How does an antibody grip a surface that offers only a small hydrophobic patch, ringed by polar side chains and exposed loop backbone? It has to cover the greasy part while finding partners for the polar groups it takes away from water. That is the problem posed by our target, a metalloregulator ArsR/SmtB family transcription factor.

Here is the target: MQLAPTDVFKSLADDTRLRITLLIASADELCVCELTESLQTSQPKISRHLSLLRSTGLLLDRRQGQWVYYRLHPQLPVWVLNILQQTLAANQQWLADDLQRLQAMPRGPLNQPVCN

And here is our starting antibody Fv: VH: EVKLQESGGGLVQPGGSLKLSCATSGFTVSDYLMYWVRQTPEKRLEWVAYIALDDSDKYYPDTVKGRFTISRDNAKNTLYLQMSRLKSEDTAMYYCARAGNYRVLPYWGQGTTVTVSS VL: DIVLTQSPSSLSASLGDTITITCHASQNIGSLLSWYQQKPGNIPKLLIYKNNKLKTGVPSRFSGSGSGTGFTLTISSLQPEDIATYYCQQFDDYSLTFGGGTKLEIK

This is the structural model for those sequences.
């Protein structure tokens, strides 16, 4: 996979999109409701940002039953993954409240989110 | 639950051919990057084939390029490794593996042994 | 191609010891290094990824550290079930590189 650096940085040059991407990089994958709860942001806004992140090639979605999960694109180049990992590691305080809200969400017996 | 199970290994003479299968369950095989990884008698781990999300996007190390072919049958949820012109140095335990985020391998099959000996 | 060099190649230690295993990369790989454990007769299992993130279910006595070219796996309070060979791994695009392994035995 080839990604233009400008496209990557333009896509990440938004507070909400960067938080979404770093939350997903911290977890293996997240659904829309986990992101709305974690970021305390409306579902239409989260969905619009997810669409932009997917079209850039940073994220990929998959279905499992009625749920749509977003993950980092499996074929992301090493330089992108290293940037995300370094940003997450150096800015944990910036995401602390978002991560705390994510971790506090109730889970079902298969560790799936309980949303609504 | 994610499961992988290899089959098709055995004893083969140098120059021979063998086709390995990897039956998968608990996931859609076309949603994930898949690898064949072998473990030599000296316990070294080496990747020998890679297939991306696009079935036409396949890669091999130089040691097996032109001799090994990875493929998958998405309808059967099965990964394959066609091996030809086998050499003694191809003797190993062969694993199929599903790649996770950051190209780690959290899921491995149990392996199938290939022995290339005259 | 990137080379991963593990040391030592083998190690003998006592129960309760703290041991370290190193993995050296021939060029800077950032922090995207993983560690695997292979117990005798078993398949490899992922322990640690992204240098220092433990896979779910891995005991906290396992830890990873380092960045760039030098990485360390530390096992504290060594237990009998830690008898295994340990491998580091990195990737570049589609290729995977594994270290040569470190065989750990208990005295």
């Amino acid at each position: 996979m080839q990604l233009a650096p400008t496209d990557v940085f333009k896509s990440l040059a938004d507070d909400t999109r960067l938080r979404i991407t770093l939350l997903i990089a911290s977890a293996d994958e997240l659904c829309v409701c986990e992101l709305t709860e974690s970021l305390q942001t409306s579902q239409p806004k989260i969905s619009r940002h997810l669409s932009l992140l997917r079209s850039t090639g940073l994220l990929l979605d998959r279905r499992q039953g009625q749920w749509v999960y977003y993950r980092l694109h499996p074929q992301l180049p090493v330089w992108v993954l290293n940037i995300l990992q370094q940003t997450l590691a150096a800015n944990q305080q910036w995401l602390a409240d978002d991560l705390q809200r994510l971790q506090a969400m109730p889970r079902g017996p298969l560790n799936q989110p309980v949303c609504n | 639950e994610v499961k992988l199970q290899e089959s098709g290994g055995g004893l083969v003479q140098p120059g021979g051919s063998l086709k390995l299968s990897c039956a998968t369950s608990g996931f859609t095989v076309s949603d994930y990057l898949m690898y064949w990884v072998r473990q030599t008698p000296e316990k070294r781990l080496e990747w020998v084939a890679y297939i991306a999300l696009d079935d036409s996007d396949k890669y091999y190390p130089d040691t097996v390029k032109g001799r090994f072919t990875i493929s998958r049958d998405n309808a059967k949820n099965t990964l394959y490794l066609q091996m030809s012109r086998l050499k003694s140095e191809d003797t190993a335990m062969y694993y199929c593996a599903r790649a996770g985020n950051y190209r780690v391998l959290p899921y491995w099959g149990q392996g199938t042994t290939v022995t290339v000996s005259s | 191609d990137i080379v991963l060099t593990q040391s030592p190649s083998s190690l003998s230690a006592s129960l309760g010891d703290t041991i370290t295993i190193t993995c050296h990369a021939s060029q800077n790989i950032g922090s995207l290094l993983s560690w695997y454990q292979q117990k005798p007769g078993n398949i490899p299992k992922l322990l640690i990824y992204k240098n220092n993130k433990l896979k779910t279910g891995v005991p906290s006595r396992f830890s990873g550290s380092g960045s760039g070219t030098g990485f360390t796996l530390t096992i504290s309070s060594l237990q009998p079930e830690d008898i295994a060979t340990y491998y580091c791994q990195q990737f570049d695009d589609y290729s995977l590189t594994f270290g040569g392994g470190t065989k750990l035995e208990i005295k």

Every structure and binding effect we discuss is computed, and none is measured. Numbering runs sequentially along each chain, and residues with no heavy-chain or light-chain label belong to the target. The site combines helical residues, including Ala25, Val78, Leu81, Asn82 and Gln85, with strand residues such as Arg71 and Leu72, and loops carrying Asp28 and His73 through Pro77.

## Design 1

With the starting antibody as the current lead, we make heavy-chain p.Tyr32Ser and p.Tyr50Glu, plus light-chain p.Ser31Asp. The modelled interface deteriorates sharply. In CDR-L1, light-chain Ser31 has a backbone hydrogen bond with target Asn82, whereas aspartate merely grazes Gln85. Replacing the tyrosines also removes faint contacts with Arg62, Arg71 and Gln75. These losses may add up, but we cannot single one out.

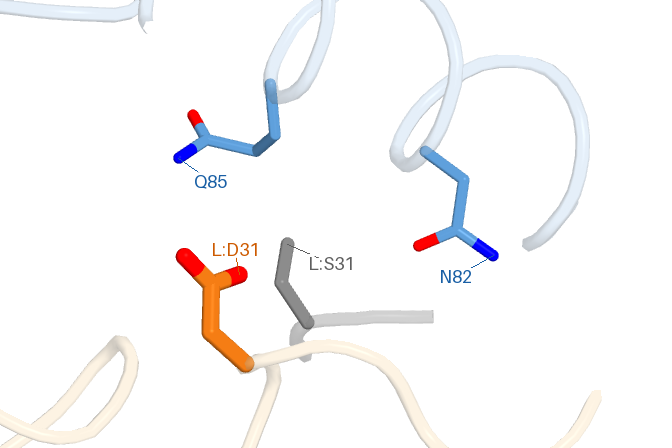
Light-chain p.Ser31Asp near Asn82 and Gln85, with the old side chain gray, the new one orange and target residues blue. These views use one predicted model apiece and draw its polar contacts as dashes; the text counts only contacts that most of the models share.

## Design 2

Next come heavy-chain p.Leu33Trp and light-chain p.Leu32His and p.Lys50His, and the modelled interface deteriorates severely. In the current lead, the heavy-chain leucine rests against Pro74 and Gln75, the light-chain leucine covers Leu81 and Asn82, and the lysine hydrogen-bonds to the Ala25 backbone. Rigid rings may fit these places poorly, but the variant cannot be placed reliably, so its contacts are unknown.

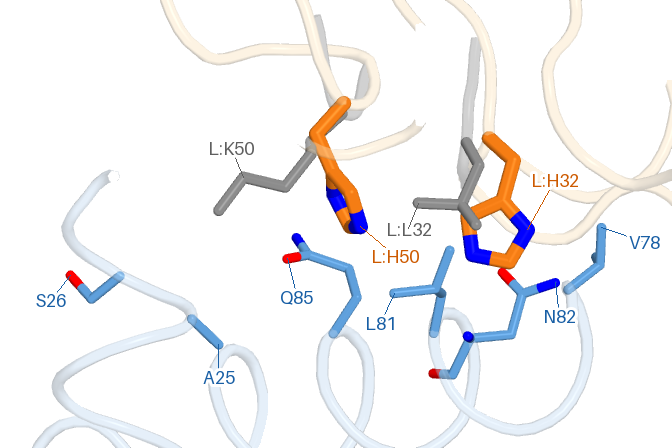
Light-chain p.Leu32His and p.Lys50His, overlaid on the current lead's pose near target Ala25, Leu81, Asn82 and Gln85.

## Design 3

Heavy-chain p.Leu33Arg and p.Arg103Lys, with light-chain p.Tyr49Arg, make the modelled interface deteriorate greatly. Both original heavy-chain residues hold the target loop, the arginine through hydrogen bonds to the backbone of Pro74 and Leu76. The framework tyrosine only brushes Asp28. Burying extra positive charge could be costly, though without a dependable model of the complex that remains a guess.

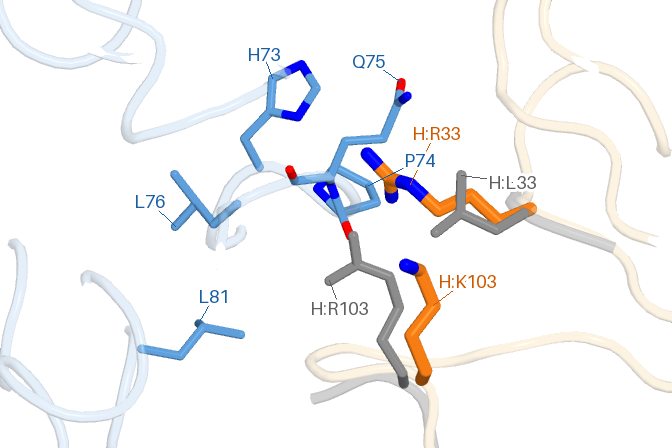
Heavy-chain p.Arg103Lys and p.Leu33Arg, overlaid on the current lead's pose near target Pro74, Gln75 and Leu76.

## Design 4

Now take heavy-chain p.Leu53Gln and p.Asn101Phe with light-chain p.Ile29Tyr. The modelled interface deteriorates steeply. Phenylalanine lies against Asp28, Glu29 and Arg71, but cannot supply asparagine's hydrogen bond to the Asp28 backbone. Glutamine loosens the contact with Pro74. The new tyrosine skims Val78, while nearby light-chain Leu32 loses its packing against Leu81 and Asn82, suggesting that the added bulk unsettles the fit.

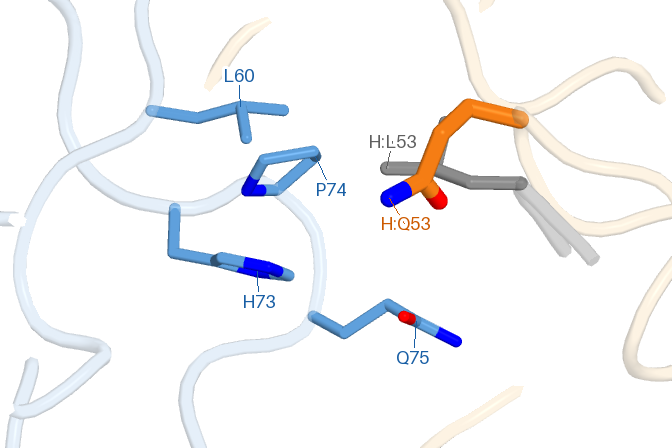
Heavy-chain p.Leu53Gln beside target Leu60, His73, Pro74 and Gln75.

## Design 5

Pairing heavy-chain p.Arg103Lys with light-chain p.Lys53Gly leaves the modelled interface essentially unchanged. The new lysine gives up arginine's hydrogen bonds to the target loop, and glycine drops the bond to the Ser26 backbone. New bonds, from heavy-chain Asn101 to Ala27 and light-chain Lys50 to Gln85, may compensate. So this lysine alone probably does not explain Design 3. We keep the current lead.

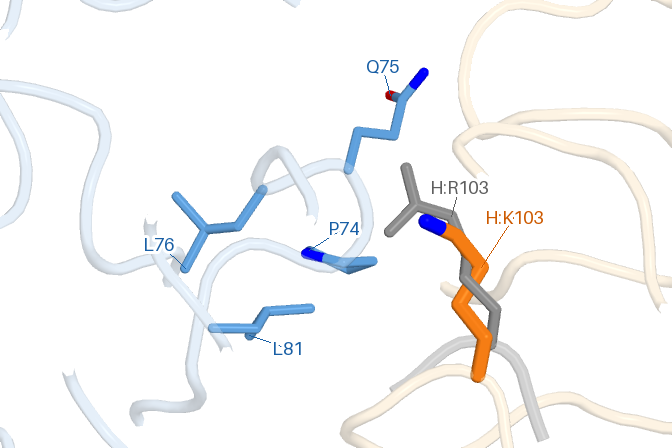
Heavy-chain p.Arg103Lys beside target Pro74, Gln75, Leu76 and Leu81.

## Design 6

With heavy-chain p.Tyr50Val and p.Leu53Val and light-chain p.Ile29Lys, the modelled interface holds about level. Heavy-chain Val53, in CDR-H2, trades leucine's contact with Pro74 for packing against Leu60 and a backbone hydrogen bond with Gln75. Light-chain Tyr94 gains hydrogen bonds, but light-chain Leu32 slips off Leu81 and Asn82. It looks like an even exchange, and nothing carries forward.

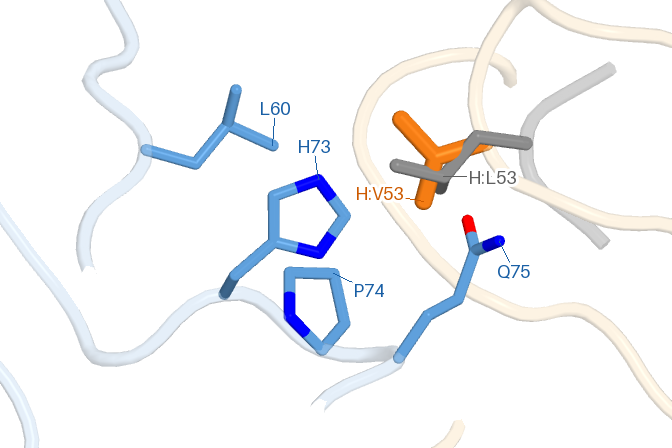
Heavy-chain p.Leu53Val among target Leu60, His73, Pro74 and Gln75.

## Design 7

Now take heavy-chain p.Tyr102Trp with light-chain p.Asp92Asn. The modelled interface improves. The CDR-H3 tyrosine sits against Leu72 and Leu81 and hydrogen-bonds to the Ala25 backbone. Tryptophan gives up that bond but spreads across Ala25, Leu72, Leu81 and Gln85. Light-chain position 92 only brushes Val78, before and after.

A broader ring covering more hydrophobic surface is a plausible explanation, although removing the light-chain charge may also matter. Both changes carry forward, and this becomes the current lead.

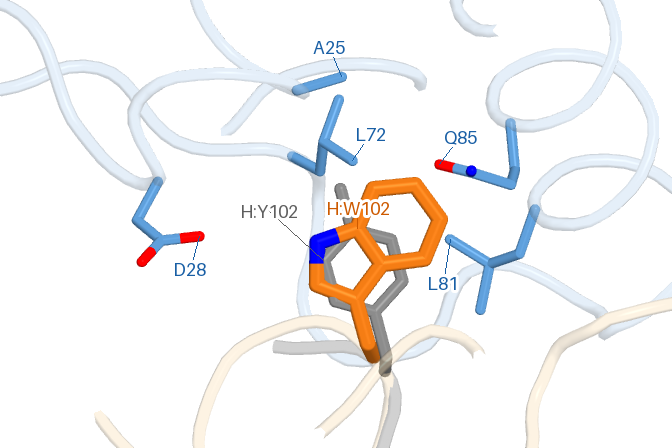
Heavy-chain p.Tyr102Trp among target Ala25, Asp28, Leu72, Leu81 and Gln85.

## Design 8

When we add heavy-chain p.Leu33Trp and light-chain p.Leu32Ile and p.Phe91Gly, the modelled interface deteriorates drastically. The new tryptophan still meets Pro74 and Gln75. But glycine removes the CDR-L3 ring that covers Val78 and Leu81, and isoleucine, branching closer to its backbone than leucine, only skims that same helix. Uncovering this hydrophobic patch is a likely cost, though the changes are not tested separately.

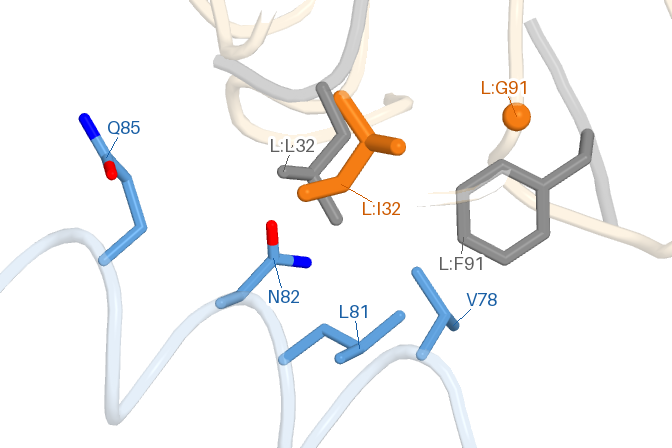
Light-chain p.Leu32Ile and p.Phe91Gly facing target Val78, Leu81, Asn82 and Gln85.

## Design 9

Heavy-chain p.Asp31Glu and p.Tyr32His, with light-chain p.Phe91Pro, leave the modelled interface much as it is. Glutamate preserves the backbone hydrogen bond with Arg71, while histidine loses tyrosine's bond to Arg62. Proline lets go of Leu81 but, unlike glycine, still presses against Val78, so a small nonpolar ring may be enough here. The current lead stays.

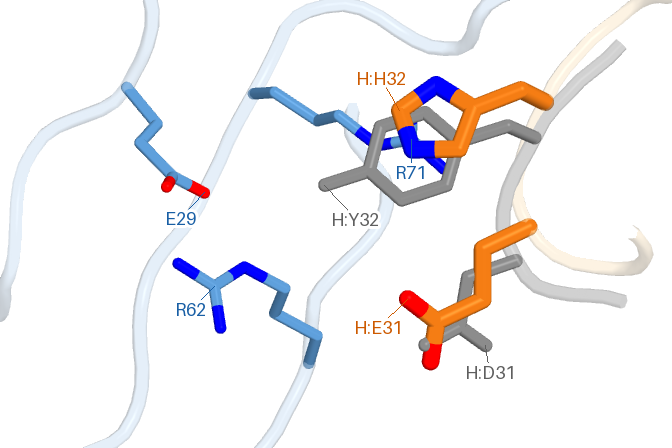
Heavy-chain p.Asp31Glu and p.Tyr32His near target Glu29, Arg62 and Arg71.

## Design 10

Combine heavy-chain p.Arg103Asp with light-chain p.Gly30Asn and p.Leu32His, and the modelled interface deteriorates severely. The original arginine hydrogen-bonds to the backbone from Pro74 to Leu76, and aspartate cannot donate such bonds. Histidine, meanwhile, puts a polar ring where leucine covers Leu81, Asn82 and Gln85. Either could hurt, but no trustworthy arrangement of the complex emerges to tell us.

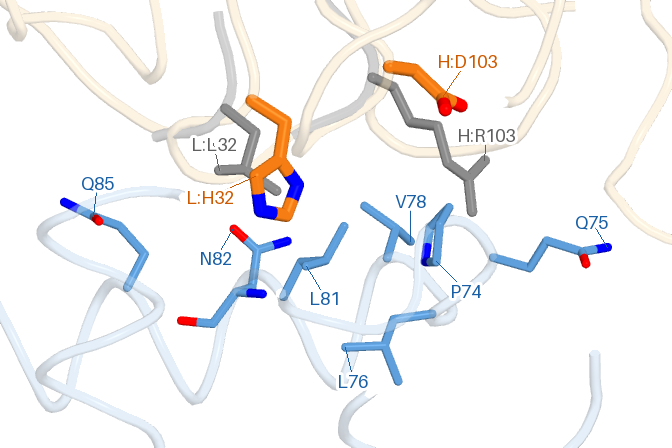
Light-chain p.Leu32His and heavy-chain p.Arg103Asp, overlaid on the current lead's pose near target Pro74, Leu76, Leu81 and Asn82.

## Design 11

Here we pair heavy-chain p.Ala52Gly with light-chain p.Phe91Pro, and the modelled interface neither improves nor deteriorates appreciably. Glycine, like alanine, just grazes Gln75. Proline again keeps Val78, and again light-chain Asp93 gains a hydrogen bond to that residue's backbone while light-chain Lys50 loses its bond to Ala25. The trade appears balanced, and neither change is kept.

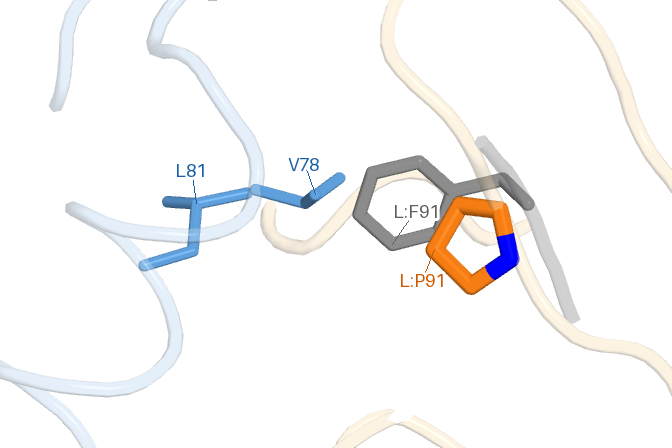
Light-chain p.Phe91Pro beside target Val78 and Leu81.

## Design 12

After heavy-chain p.Asp31Arg, p.Tyr32Asp and p.Tyr50Val, the modelled interface comes out about even. In CDR-H1, the new arginine leaves Arg71 for Leu60 and the Asp61 backbone, and the new aspartate replaces a hydrogen bond to Arg62 with a salt bridge to Arg71. Valine loses a faint touch on Gln75. Perhaps the salt bridge only repays the cost of stripping water from its charges. The current lead stands.

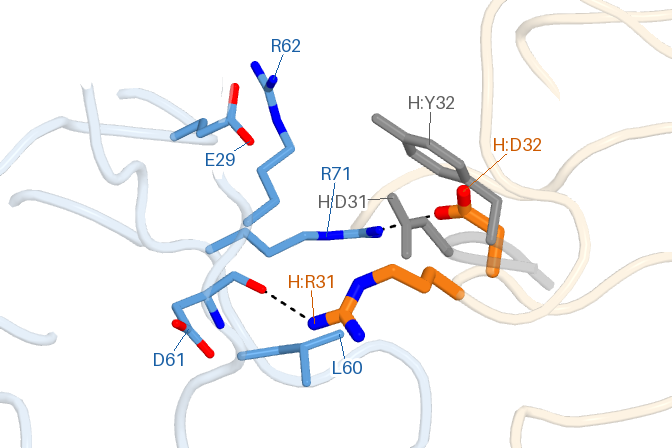
Heavy-chain p.Asp31Arg and p.Tyr32Asp near target Leu60, Asp61, Arg62 and Arg71.

## Design 13

Next come heavy-chain p.Asp55Gly and p.Asn101Ser and light-chain p.Asn51Ala, and the modelled interface improves. Serine loses asparagine's hydrogen bond to the Asp28 backbone and makes only glancing contacts. The other two positions have no lasting contact with the target, before or after.

The gains appear elsewhere. Heavy-chain Trp102 now hydrogen-bonds to Asp28, light-chain Tyr49 settles against that same aspartate, and heavy-chain Leu53 adds a backbone hydrogen bond with Gln75. Smaller side chains may let the loops seat better, but we cannot credit any one change. All three enter the current lead.

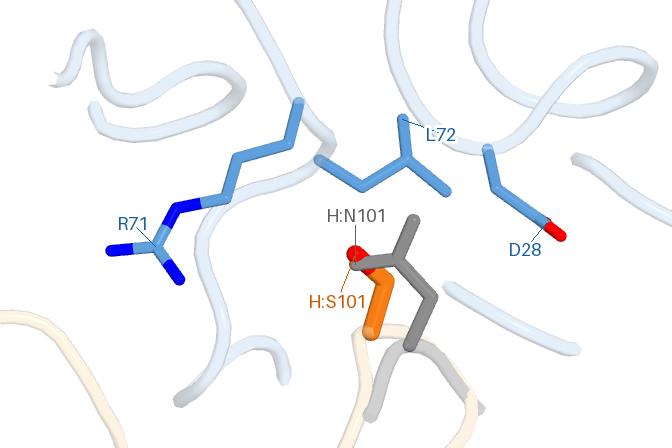
Heavy-chain p.Asn101Ser beside target Asp28, Arg71 and Leu72.

## Design 14

With heavy-chain p.Leu33Asn and light-chain p.Leu32Asn, the modelled interface deteriorates. Each asparagine finds a hydrogen bond, to the Pro74 backbone and to Asn82 respectively, but the leucines' packing disappears. Heavy-chain Leu53, Trp102 and Arg103 also lose hydrogen bonds. Asparagine is roughly leucine's shape, so this suggests that polar bonds do not make up for nonpolar coverage across this pair. We keep the leucines.

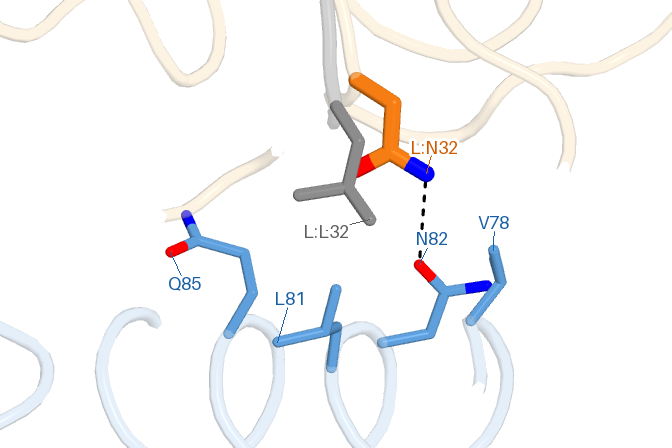
Light-chain p.Leu32Asn facing target Val78, Leu81, Asn82 and Gln85.

## Design 15

Heavy-chain p.Ala52Gly and p.Trp102Phe leave the modelled interface roughly unchanged. Phenylalanine still covers Ala25, Leu72 and Leu81, but loses tryptophan's packing with Gln85 and lacks the ring nitrogen to bond with Asp28. Heavy-chain Ser101 takes up Asp28 instead, and heavy-chain Tyr50 and Asp57 bond to Gln75. A smaller aromatic seems workable in this setting, though the current lead remains.

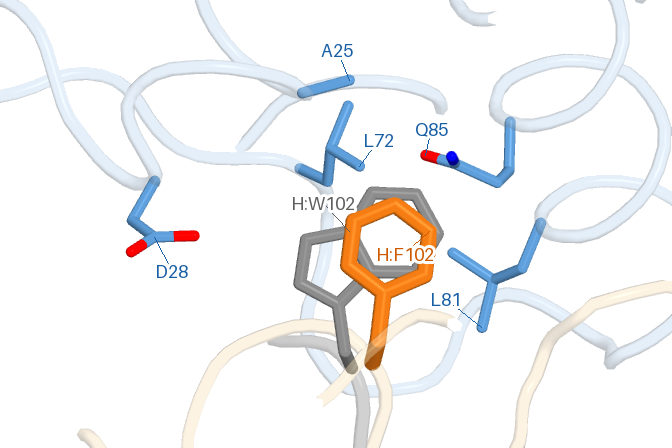
Heavy-chain p.Trp102Phe among target Ala25, Asp28, Leu72, Leu81 and Gln85.

## Design 16

When we introduce heavy-chain p.Trp102Arg and light-chain p.Asp93Tyr, the modelled interface deteriorates sharply. The original tryptophan lies against Leu72 and Leu81, an unpromising home for a charge, whereas the light-chain aspartate only brushes Pro77 and Val78. That makes arginine the likelier cause, but the variant's position is too uncertain to read new contacts.

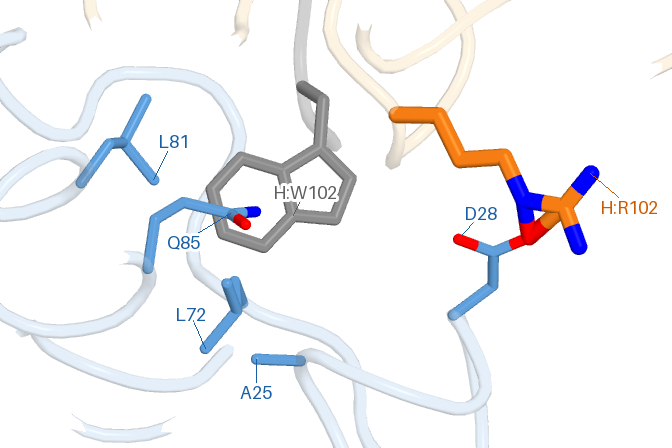
Heavy-chain p.Trp102Arg, with target Ala25, Asp28, Leu72, Leu81 and Gln85 drawn.

## What this target wants

Design 13 is our best overall, with a confidently predicted interface that improves on the start. It carries heavy-chain p.Asp55Gly, p.Asn101Ser and p.Tyr102Trp, and light-chain p.Asn51Ala and p.Asp92Asn.

Here is its sequence: VH: EVKLQESGGGLVQPGGSLKLSCATSGFTVSDYLMYWVRQTPEKRLEWVAYIALDGSDKYYPDTVKGRFTISRDNAKNTLYLQMSRLKSEDTAMYYCARAGSWRVLPYWGQGTTVTVSS VL: DIVLTQSPSSLSASLGDTITITCHASQNIGSLLSWYQQKPGNIPKLLIYKANKLKTGVPSRFSGSGSGTGFTLTISSLQPEDIATYYCQQFNDYSLTFGGGTKLEIK

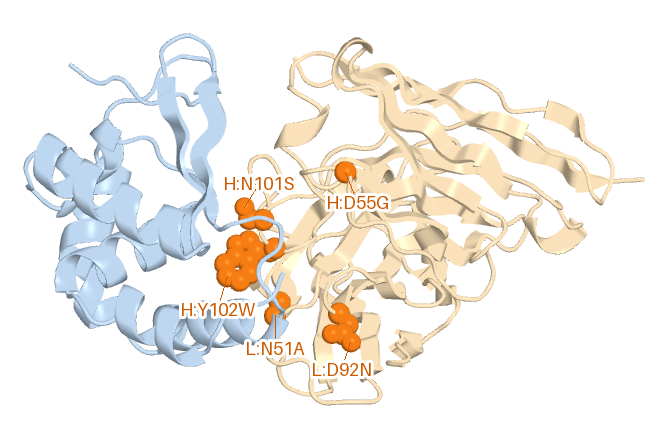
The whole final complex, with the target pale blue, the binder pale orange and side chains that differ from the start as orange spheres.

The predictions favor an aromatic at heavy-chain 102, over target Ala25, Leu72 and Leu81. Tryptophan can also bond to Asp28, and phenylalanine does about as well in the one combination tried. Around it, they favor leucine at heavy-chain 33 against Pro74 and Gln75, leucine at light-chain 32 along the Leu81 helix, and phenylalanine or proline at light-chain 91 against Val78.

At the rim, heavy-chain Arg103 and light-chain Lys50 and Lys53 donate hydrogen bonds to exposed target backbone, although some of these bonds can be traded for others. Small residues at heavy-chain 55 and 101 and light-chain 51 are favored as a group, while rearranging charges opposite Arg71 brings no predicted gain.

Our warnings all come from combined changes, so they are inferences. The predictions argue against polar replacements for the two central leucines, glycine at light-chain 91, a charge at heavy-chain 102 and an acid at heavy-chain 103. What they favor is keeping the hydrophobic patch covered and fitting the hydrogen bonds around it.